# Fitting an antibody to the charged helices of an HPt domain

How does an antibody grip a surface made mostly of charges? This site, on an HPt domain-containing protein from Pezizomycotina, was a helical face crowded with glutamates and lysines, with a few aromatic and aliphatic side chains among them. Water already solvates charges well, so a binder has to repay whatever it buries.

The target: MDDDEEEREFSKSIVFGFFEQAEQTFEEMKEALDKSDLAALASLGHFLKGSSATLGLTKVKDSCERIQHFGQKKDESGTVDEPDAAVCLKRIRETLKEVKEQYQEVEGVLRKFYA

The starting antibody Fv: VH: EVQLVESGGGLIQPGGSLRLSCAASGLNISKNSLSWVRQAPGKGLEWVSVISGSGDTDYADSVKGRFTISRDNSKNTLYLQMNSLRAEDTAVYYCARLGLLRTSWGQGTLVTVSS VL: DIQMTQSPSSLSASVGDRVTITCQASQDISSYLNWYQQKPGKAPKLLIYDATSLQTGVPSRFSGSGSGTDFTFTISSLQPEDIATYYCQQLFSLVRTFGQGTRLEIK

Predicted starting complex, target first:
């Protein structure tokens, strides 16, 4: 946690910037799903995984990593091929719903903390 | 905080034209899907048009060919050009971010189409 | 376009009652459905997103359920301040279609 008021305001700014970025990324993921664009989904998953990891948001990070792997036509672990694009898209749809819920839980806790 | 402020409403005769503006602050319109939603007096909400963050547009059937949504990213402002106005276009017009997780609405601007 | 059909169009209930509103989509929209509350003279307020998820700051007496084509909005114990019109809205496509609305009144 922050050690003083000045660092708390700085970390609040970073966290709230992440909230806007994450919500925008979820919108882009929805658009990419509509276009069946697995490459875009892999890129978006990778991007949000990195942002979430920086903030220590483990559940969100892990779900984004799964989206990245499915977008690369891999299984959840990223080590086994899944050549059926329809299966990959279905798994991403399911995971996107999960990560939005994980995100909302974390967002609620952090807004309360910085309130 | 996100603020959306509509303007340009007024009284116009059938067949006339108006341009609505929505000045945004606290969000970047070039990275967000923004919509126009209208509500006729005593009636329900009717989605009118959208421009996505990537610039894709779509329209309700009732306004296709007559209304054009656009934006000026340098002014962070959304527009709705309304041509060939009809009495049934009378409504309060809202500018809105209708996101997957969060919404923002303006206060609305009244358009009255009457002889 | 995806059509959203709400039922009922209006209802009257007593304080403390359980209130249920339904919404049916013309096609499978997965969980891409929001519920809004609109009070007279005000812009709509988001209550439920993604069909089931309660928006921050919304009282827990509000809930949503369903997926696919059939969705339900519930107020577990109606309060006087819940007098409003309620709308469902699909977000499955770029076109953001609303239901016709349900006007809720207190007996």
């Amino acid at each position: 946690m922050d050690d003083d008021e000045e660092e708390r305001e700085f970390s609040k700014s970073i966290v709230f910037g992440f909230f806007e970025q994450a919500e925008q990324t979820f919108e882009e993921m929805k658009e990419a799903l509509d276009k069946s664009d697995l490459a875009a989904l892999a890129s978006l998953g990778h991007f949000l995984k990195g942002s979430s990891a920086t903030l220590g948001l483990t559940k969100v990070k892990d779900s984004c990593e799964r989206i990245q792997h499915f977008g690369q036509k891999k299984d959840e672990s990223g080590t086994v091929d899944e050549p059926d694009a329809a299966v990959c898209l279905k798994r991403i749809r399911e995971t996107l719903k999960e990560v939005k819920e994980q995100y909302q839980e974390v967002e609620g806790v952090l807004r309360k903390f910085y309130a | 905080e996100v603020q959306l402020v509509e303007s340009g409403g007024g009284l116009i005769q059938p067949g006339g034209s108006l341009r609505l503006s929505c000045a945004a602050s606290g969000l970047n319109i070039s990275k967000n899907s923004l919509s126009w939603v209208r509500q006729a007096p005593g009636k329900g909400l009717e989605w009118v048009s959208v421009i996505s963050g990537s610039g894709d547009t779509d329209y309700a059937d009732s306004v296709k060919g007559r209304f054009t949504i656009s934006r000026d990213n340098s002014k962070n402002t959304l527009y709705l050009q309304m041509n060939s106005l009809r009495a049934e276009d009378t409504a309060v017009y809202y500018c809105a971010r209708l996101g997957l997780l969060r919404t923002s609405w303006g206060q609305g601007t009244l358009v009255t189409v009457s002889s | 376009d995806i059509q959203m059909t709400q039922s009922p169009s209006s209802l009257s209930a007593s304080v403390g009652d359980r209130v249920t509103i339904t919404c049916q989509a013309s096609q499978d929209i997965s969980s891409y459905l929001n519920w809004y509350q609109q009070k007279p003279g005000k812009a709509p307020k988001l209550l439920i997103y993604d069909a089931t998820s309660l928006q921050t700051g919304v009282p827990s007496r509000f809930s949503g359920s369903g997926s696919g084509t059939d969705f339900t909005f519930t107020i577990s114990s109606l309060q006087p301040e819940d007098i409003a019109t309620y709308y469902c809205q699909q977000l499955f496509s770029l076109v953001r279609t609303f239901g016709q609305g349900t006007r809720l009144e207190i007996k």

The structures and effects we will discuss came from a structural model, so they are plausible predictions that no experiment has checked. H: and L: mark the antibody's heavy and light chains, each numbered sequentially, and unprefixed residues belong to the target.

At the start, CDR-H3 laid H:L100 against E27 and K30, and H:L101 against F26, K100 and Y103, while H:R102 paired with E23 and E107. Each trial altered the working design, the best so far, and was compared with it.

## Trial 1

H:D56S/H:G99P was predicted to impair binding. H:D56, in CDR-H2, had no steady partner, and H:G99, in CDR-H3, only grazed E27. The variant could not be placed reliably on the target. Proline may have restricted the loop's backbone, but its effect was not isolated.

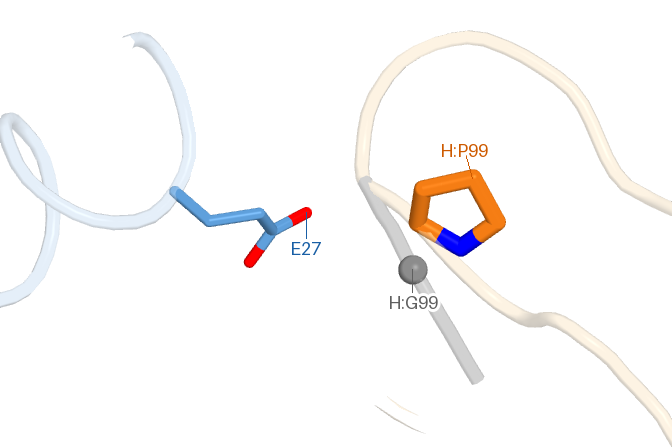
H:G99P near E27, with the old side chain in gray, the new one in orange and the target in blue. Each close-up shows one of several predicted models, with close polar atoms joined by dashes; the text goes by what most predictions agree on, which may be fewer bonds.

## Trial 2

As a result of H:R97T/H:G99L, predicted affinity decreased. Again no dependable pose emerged. Threonine could not reproduce the salt bridge from H:R97 to E20, and leucine added bulk beside E27, so either CDR-H3 substitution could have been responsible.

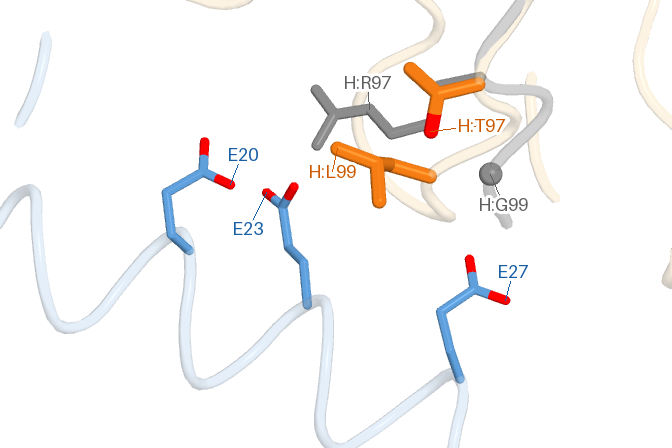
H:R97T/H:G99L laid onto the earlier pose, with E20, E23 and E27.

## Trial 3

The L:S31E/L:F92Y variant was expected to gain affinity. In CDR-L1, serine had hardly reached K97, whereas the longer, negative glutamate formed a salt bridge with it. In CDR-L3, either ring left the backbone hydrogen bond to K30 intact. The charge pair was the likelier explanation, and both substitutions entered the working design.

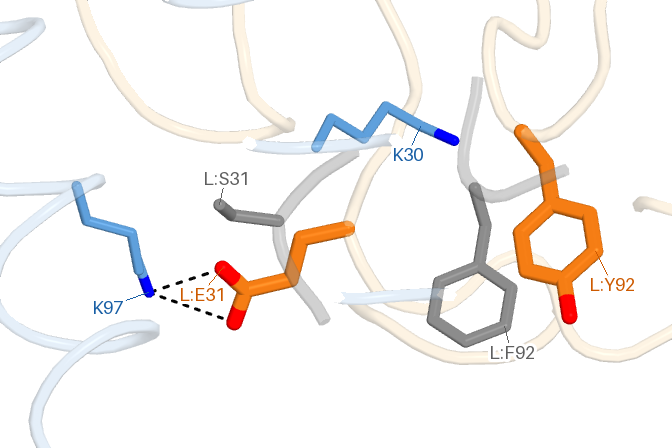
L:S31E/L:F92Y with K30 and K97.

## Trial 4

H:L100I/H:L101Y was a predicted loss for binding. Isoleucine lay against F26, E27 and K100, without leucine's backbone hydrogen bond to E27. Tyrosine at H:101 kept F26 and Y103 and hydrogen-bonded to E107, but gave up K100 and a backbone bond to Q104. Perhaps the larger ring sat less well in this hydrophobic patch. Neither was kept.

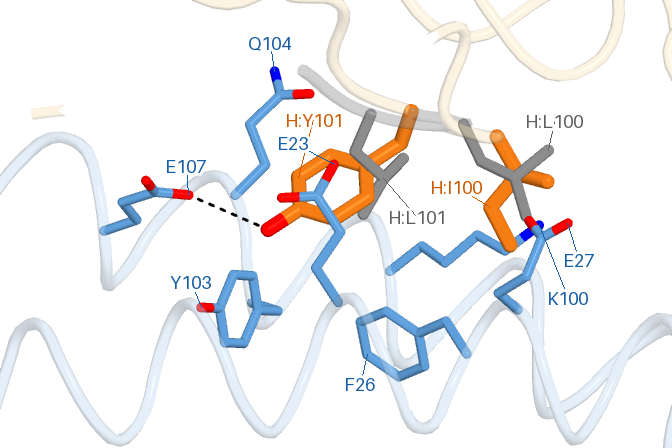
H:L100I/H:L101Y amid F26, E27, K100, Y103 and E107.

## Trial 5

On this prediction, H:N32D/L:T56I would make binding much weaker. H:N32, in CDR-H1, had only brushed Q24, and L:T56, in CDR-L2, had skimmed Q104, E105 and G108. The variant had no trustworthy pose. An added negative charge near an acidic helix might have been unwelcome, but such faint contacts explained little.

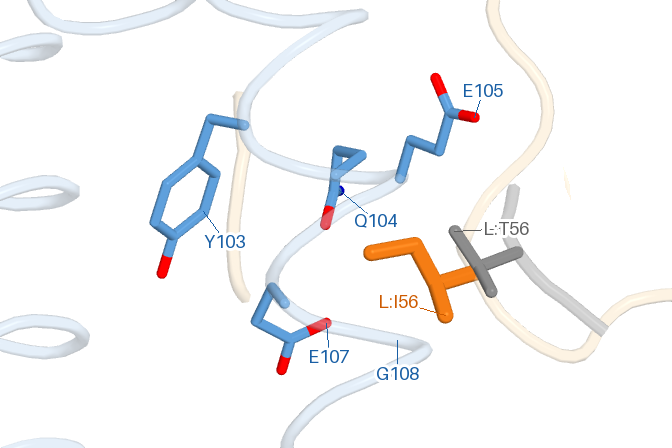
L:T56I laid onto the earlier pose, near Q104, E105 and G108.

## Trial 6

The L:S30I/L:Y49H change seemed to help predicted binding. Isoleucine in CDR-L1 just reached R93, where serine had lacked a partner. Histidine at framework position L:49 still rested on Q104 and added a hydrogen bond to it. Elsewhere, H:K31 met Q24, while H:S54 bonded to E31 and L:Y32 to R93. The benefit may have been spread across the interface, and both substitutions were carried forward.

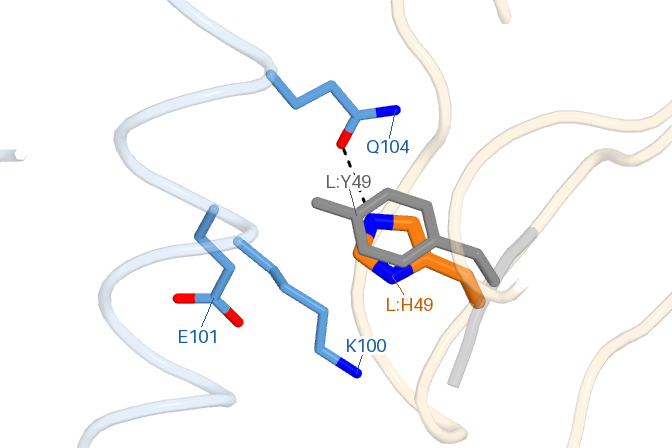
L:Y49H with K100, E101 and Q104.

## Trial 7

H:G99Y/L:T56H impaired binding in the model. Tyrosine pressed on Q24 and E27, and histidine on G108, where the old residues had made only glancing contact. But the pose shifted and H:K31 left Q24. The larger side chains may have won their contacts by displacing the antibody, and we leave them behind.

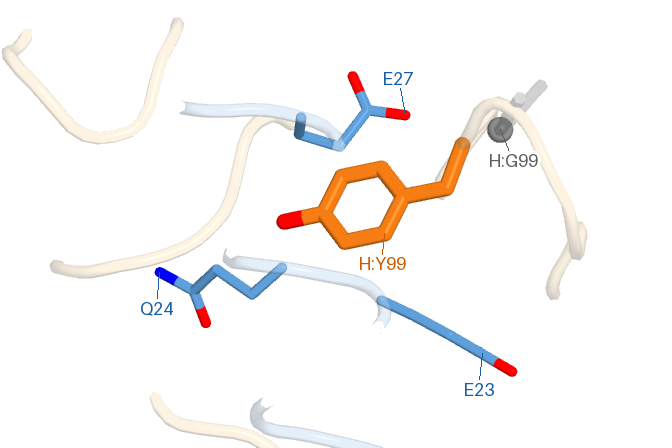
H:G99Y with E23, Q24 and E27.

## Trial 8

With H:G99T/L:L91W, predicted affinity held about level. Threonine settled against E27, and tryptophan in CDR-L3 packed against K30 while keeping leucine's backbone bond to it. Meanwhile H:L100 traded E27 and K30 for F26, and L:Y32 lost its bond to R93. Gains and losses apparently cancelled, so the working design stayed.

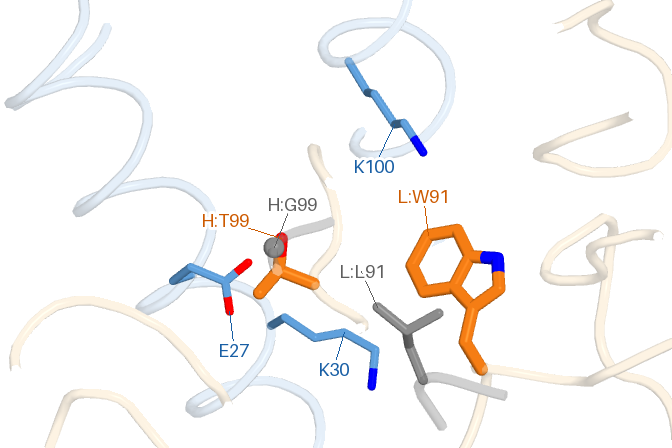
H:G99T/L:L91W with E27, K30 and K100.

## Trial 9

The H:L100I/L:H49Y variant was predicted to gain affinity, and became the working design. Leucine had lain on E27 and K30. Isoleucine nestled among F26, K30 and K100, keeping the backbone bond to E27 and adding one to K100. Lysine's stem is hydrocarbon, so these neighbors could suit a branched, nonpolar side chain.

The restored tyrosine held Q104 as histidine had. L:D50 and L:T52 engaged K97, although L:R96 lost its salt bridge to E27. Recall that the same isoleucine appeared in trial 4, which suggested that its value depended on neighbors such as H:L101.

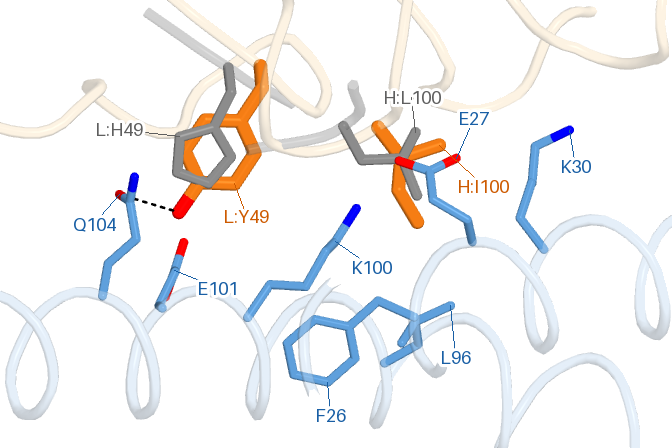
H:L100I/L:H49Y with F26, E27, K30, K100 and Q104.

## Trial 10

L:Y32F/L:L54F was a loss for computed binding and was dropped. Phenylalanine at L:32 covered K30 and R93 as tyrosine had, and L:54, in CDR-L2, remained at the fringe of Q104. The contacts did not explain this result.

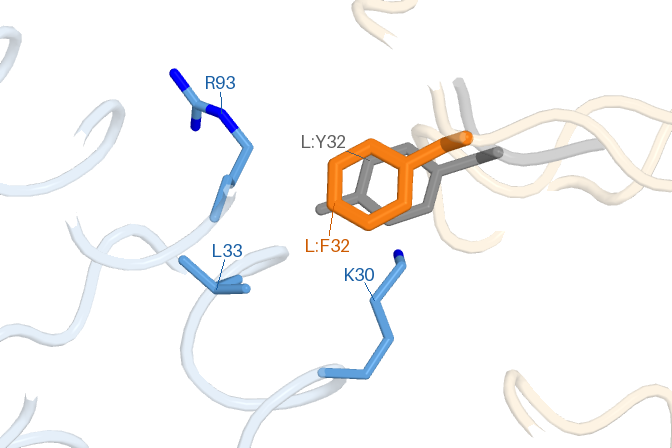
L:Y32F with K30, L33 and R93.

## Trial 11

On this prediction, H:D56F/L:Y32E would make binding far weaker. By now H:D56 formed a salt bridge with K35, despite lying near the like-charged E31. Phenylalanine merely leaned on K35, and H:S54 lost its bond there too. Glutamate at L:32 paired with K30 but surrendered the ring's packing on K30 and R93. The new charge pair apparently could not repay those losses.

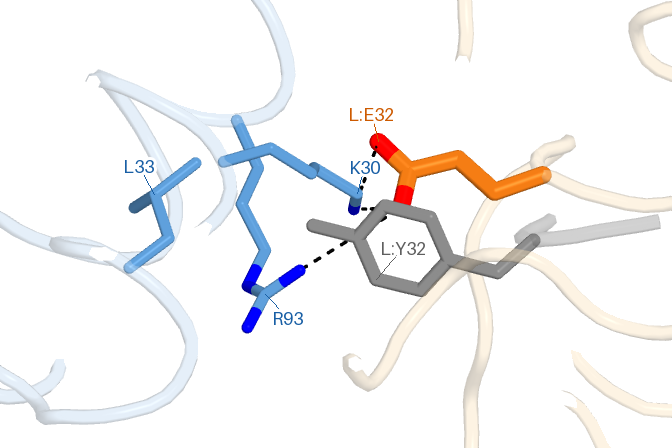
L:Y32E with K30, L33 and R93.

## Trial 12

The H:I100L/H:L101S change seemed to hurt predicted binding badly, leaving no credible pose. Both original residues had packed against F26 and K100, and H:L101 against Y103 as well. Leucine at H:100 had been accommodated earlier, so suspicion fell on serine, probably too small and polar to cover that patch.

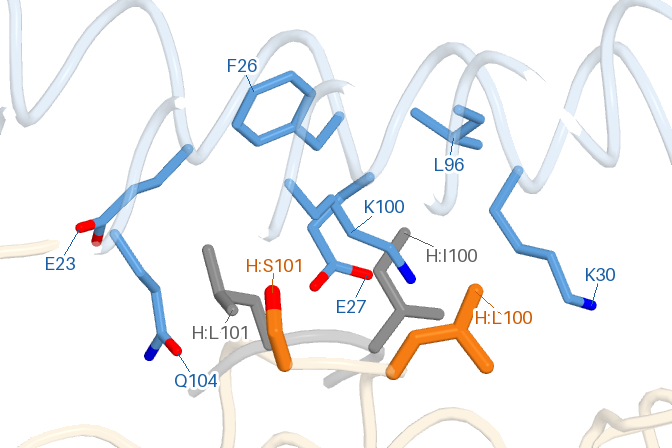
H:I100L/H:L101S laid onto the earlier pose, with F26, E27, K30 and K100.

## Trial 13

H:I100L/L:Y92F, a return to starting residues, was predicted to impair binding. Leucine went back to E27 and K30, abandoning F26 and K100, while phenylalanine preserved the backbone bond to K30. H:R97 regained E20, but CDR-H2 lost hydrogen bonds to E31 and K35. This supported isoleucine at H:100 without isolating it.

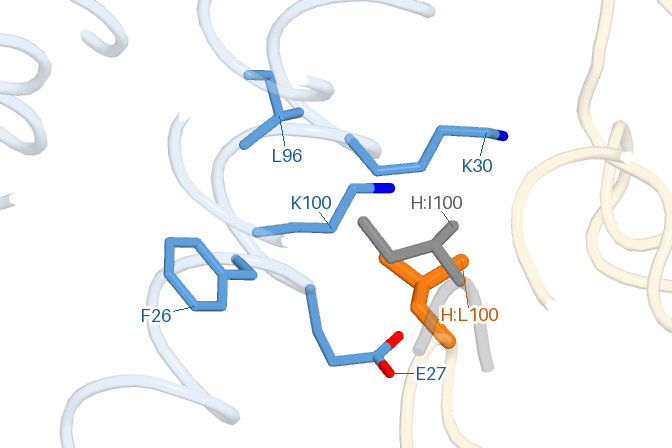
H:I100L with F26, E27, K30 and K100.

## Trial 14

As a result of L:Y49F/L:Y92I, predicted affinity fell sharply. Phenylalanine still lay on Q104 but had no hydroxyl to bond with it. Isoleucine at L:92 retained the backbone bond to K30, while H:I100 lost its own to K100. Either the missing hydroxyl or the missing ring at L:92 could have mattered.

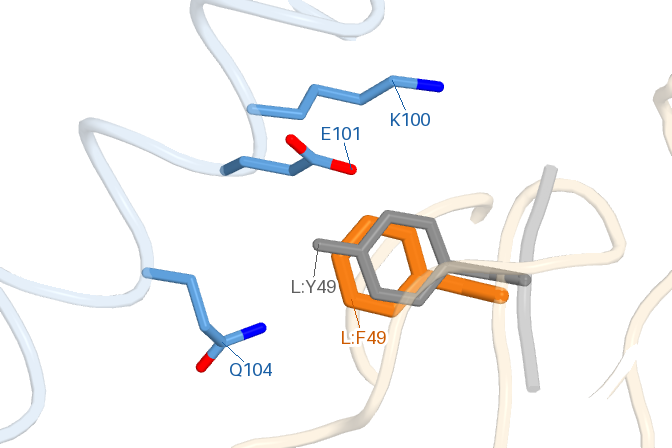
L:Y49F with K100, E101 and Q104.

## Trial 15

The L:Y32L/L:Y49V variant was expected to lose a great deal of affinity. Leucine left R93 and scarcely met K30 or K100, and valine lost the packing and hydrogen bond at Q104. The bonds from L:E31 and L:D50 to K97 also disappeared. New heavy-chain salt bridges to E20 did not compensate, suggesting that the rings helped seat the light chain.

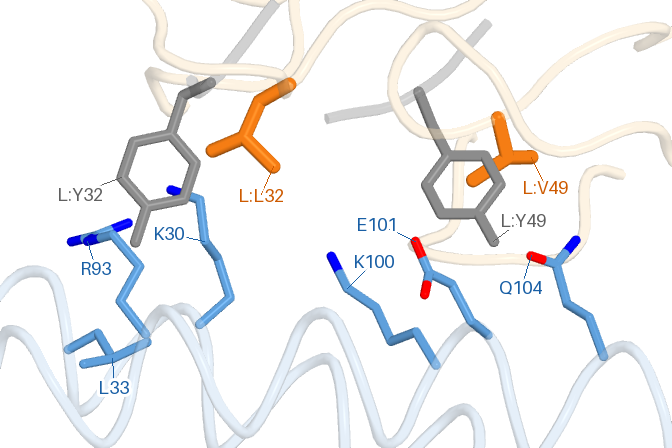
L:Y32L/L:Y49V with K30, R93, K100 and Q104.

## What this target wants

The best design came from trial 9 and carried H:L100I/L:S30I/L:S31E/L:F92Y. Its predicted binding was far better than the start's, with a confidently modelled interface.

Its sequence: VH: EVQLVESGGGLIQPGGSLRLSCAASGLNISKNSLSWVRQAPGKGLEWVSVISGSGDTDYADSVKGRFTISRDNSKNTLYLQMNSLRAEDTAVYYCARLGILRTSWGQGTLVTVSS VL: DIQMTQSPSSLSASVGDRVTITCQASQDIIEYLNWYQQKPGKAPKLLIYDATSLQTGVPSRFSGSGSGTDFTFTISSLQPEDIATYYCQQLYSLVRTFGQGTRLEIK

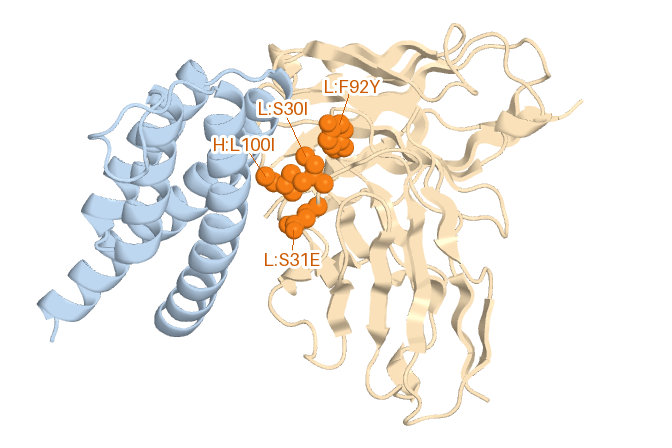
The final complex, with the target in pale blue, the binder in pale orange and side chains that differ from the start as orange spheres.

The predictions favored a nonpolar center, with H:I100 and H:L101 covering F26, Y103 and the stems of K30 and K100. Around it they favored complementary charges: L:E31 for K97, L:D50 for K100, H:D56 for K35, and H:R102 for E23 and E107.

They also favored tyrosine at L:32 against K30 and R93, with L:I30 alongside, and a hydrogen-bonding ring at L:49 against Q104. L:91 and L:92 held K30 through their backbones, and CDR-H2 serines bonded to E31 and K35.

Since substitutions came in pairs, the cautions remained inferences. The predictions argued against serine or tyrosine at H:101, against proline, leucine or tyrosine at H:99, and against trading the light chain's contacting rings for smaller side chains, even to gain a salt bridge.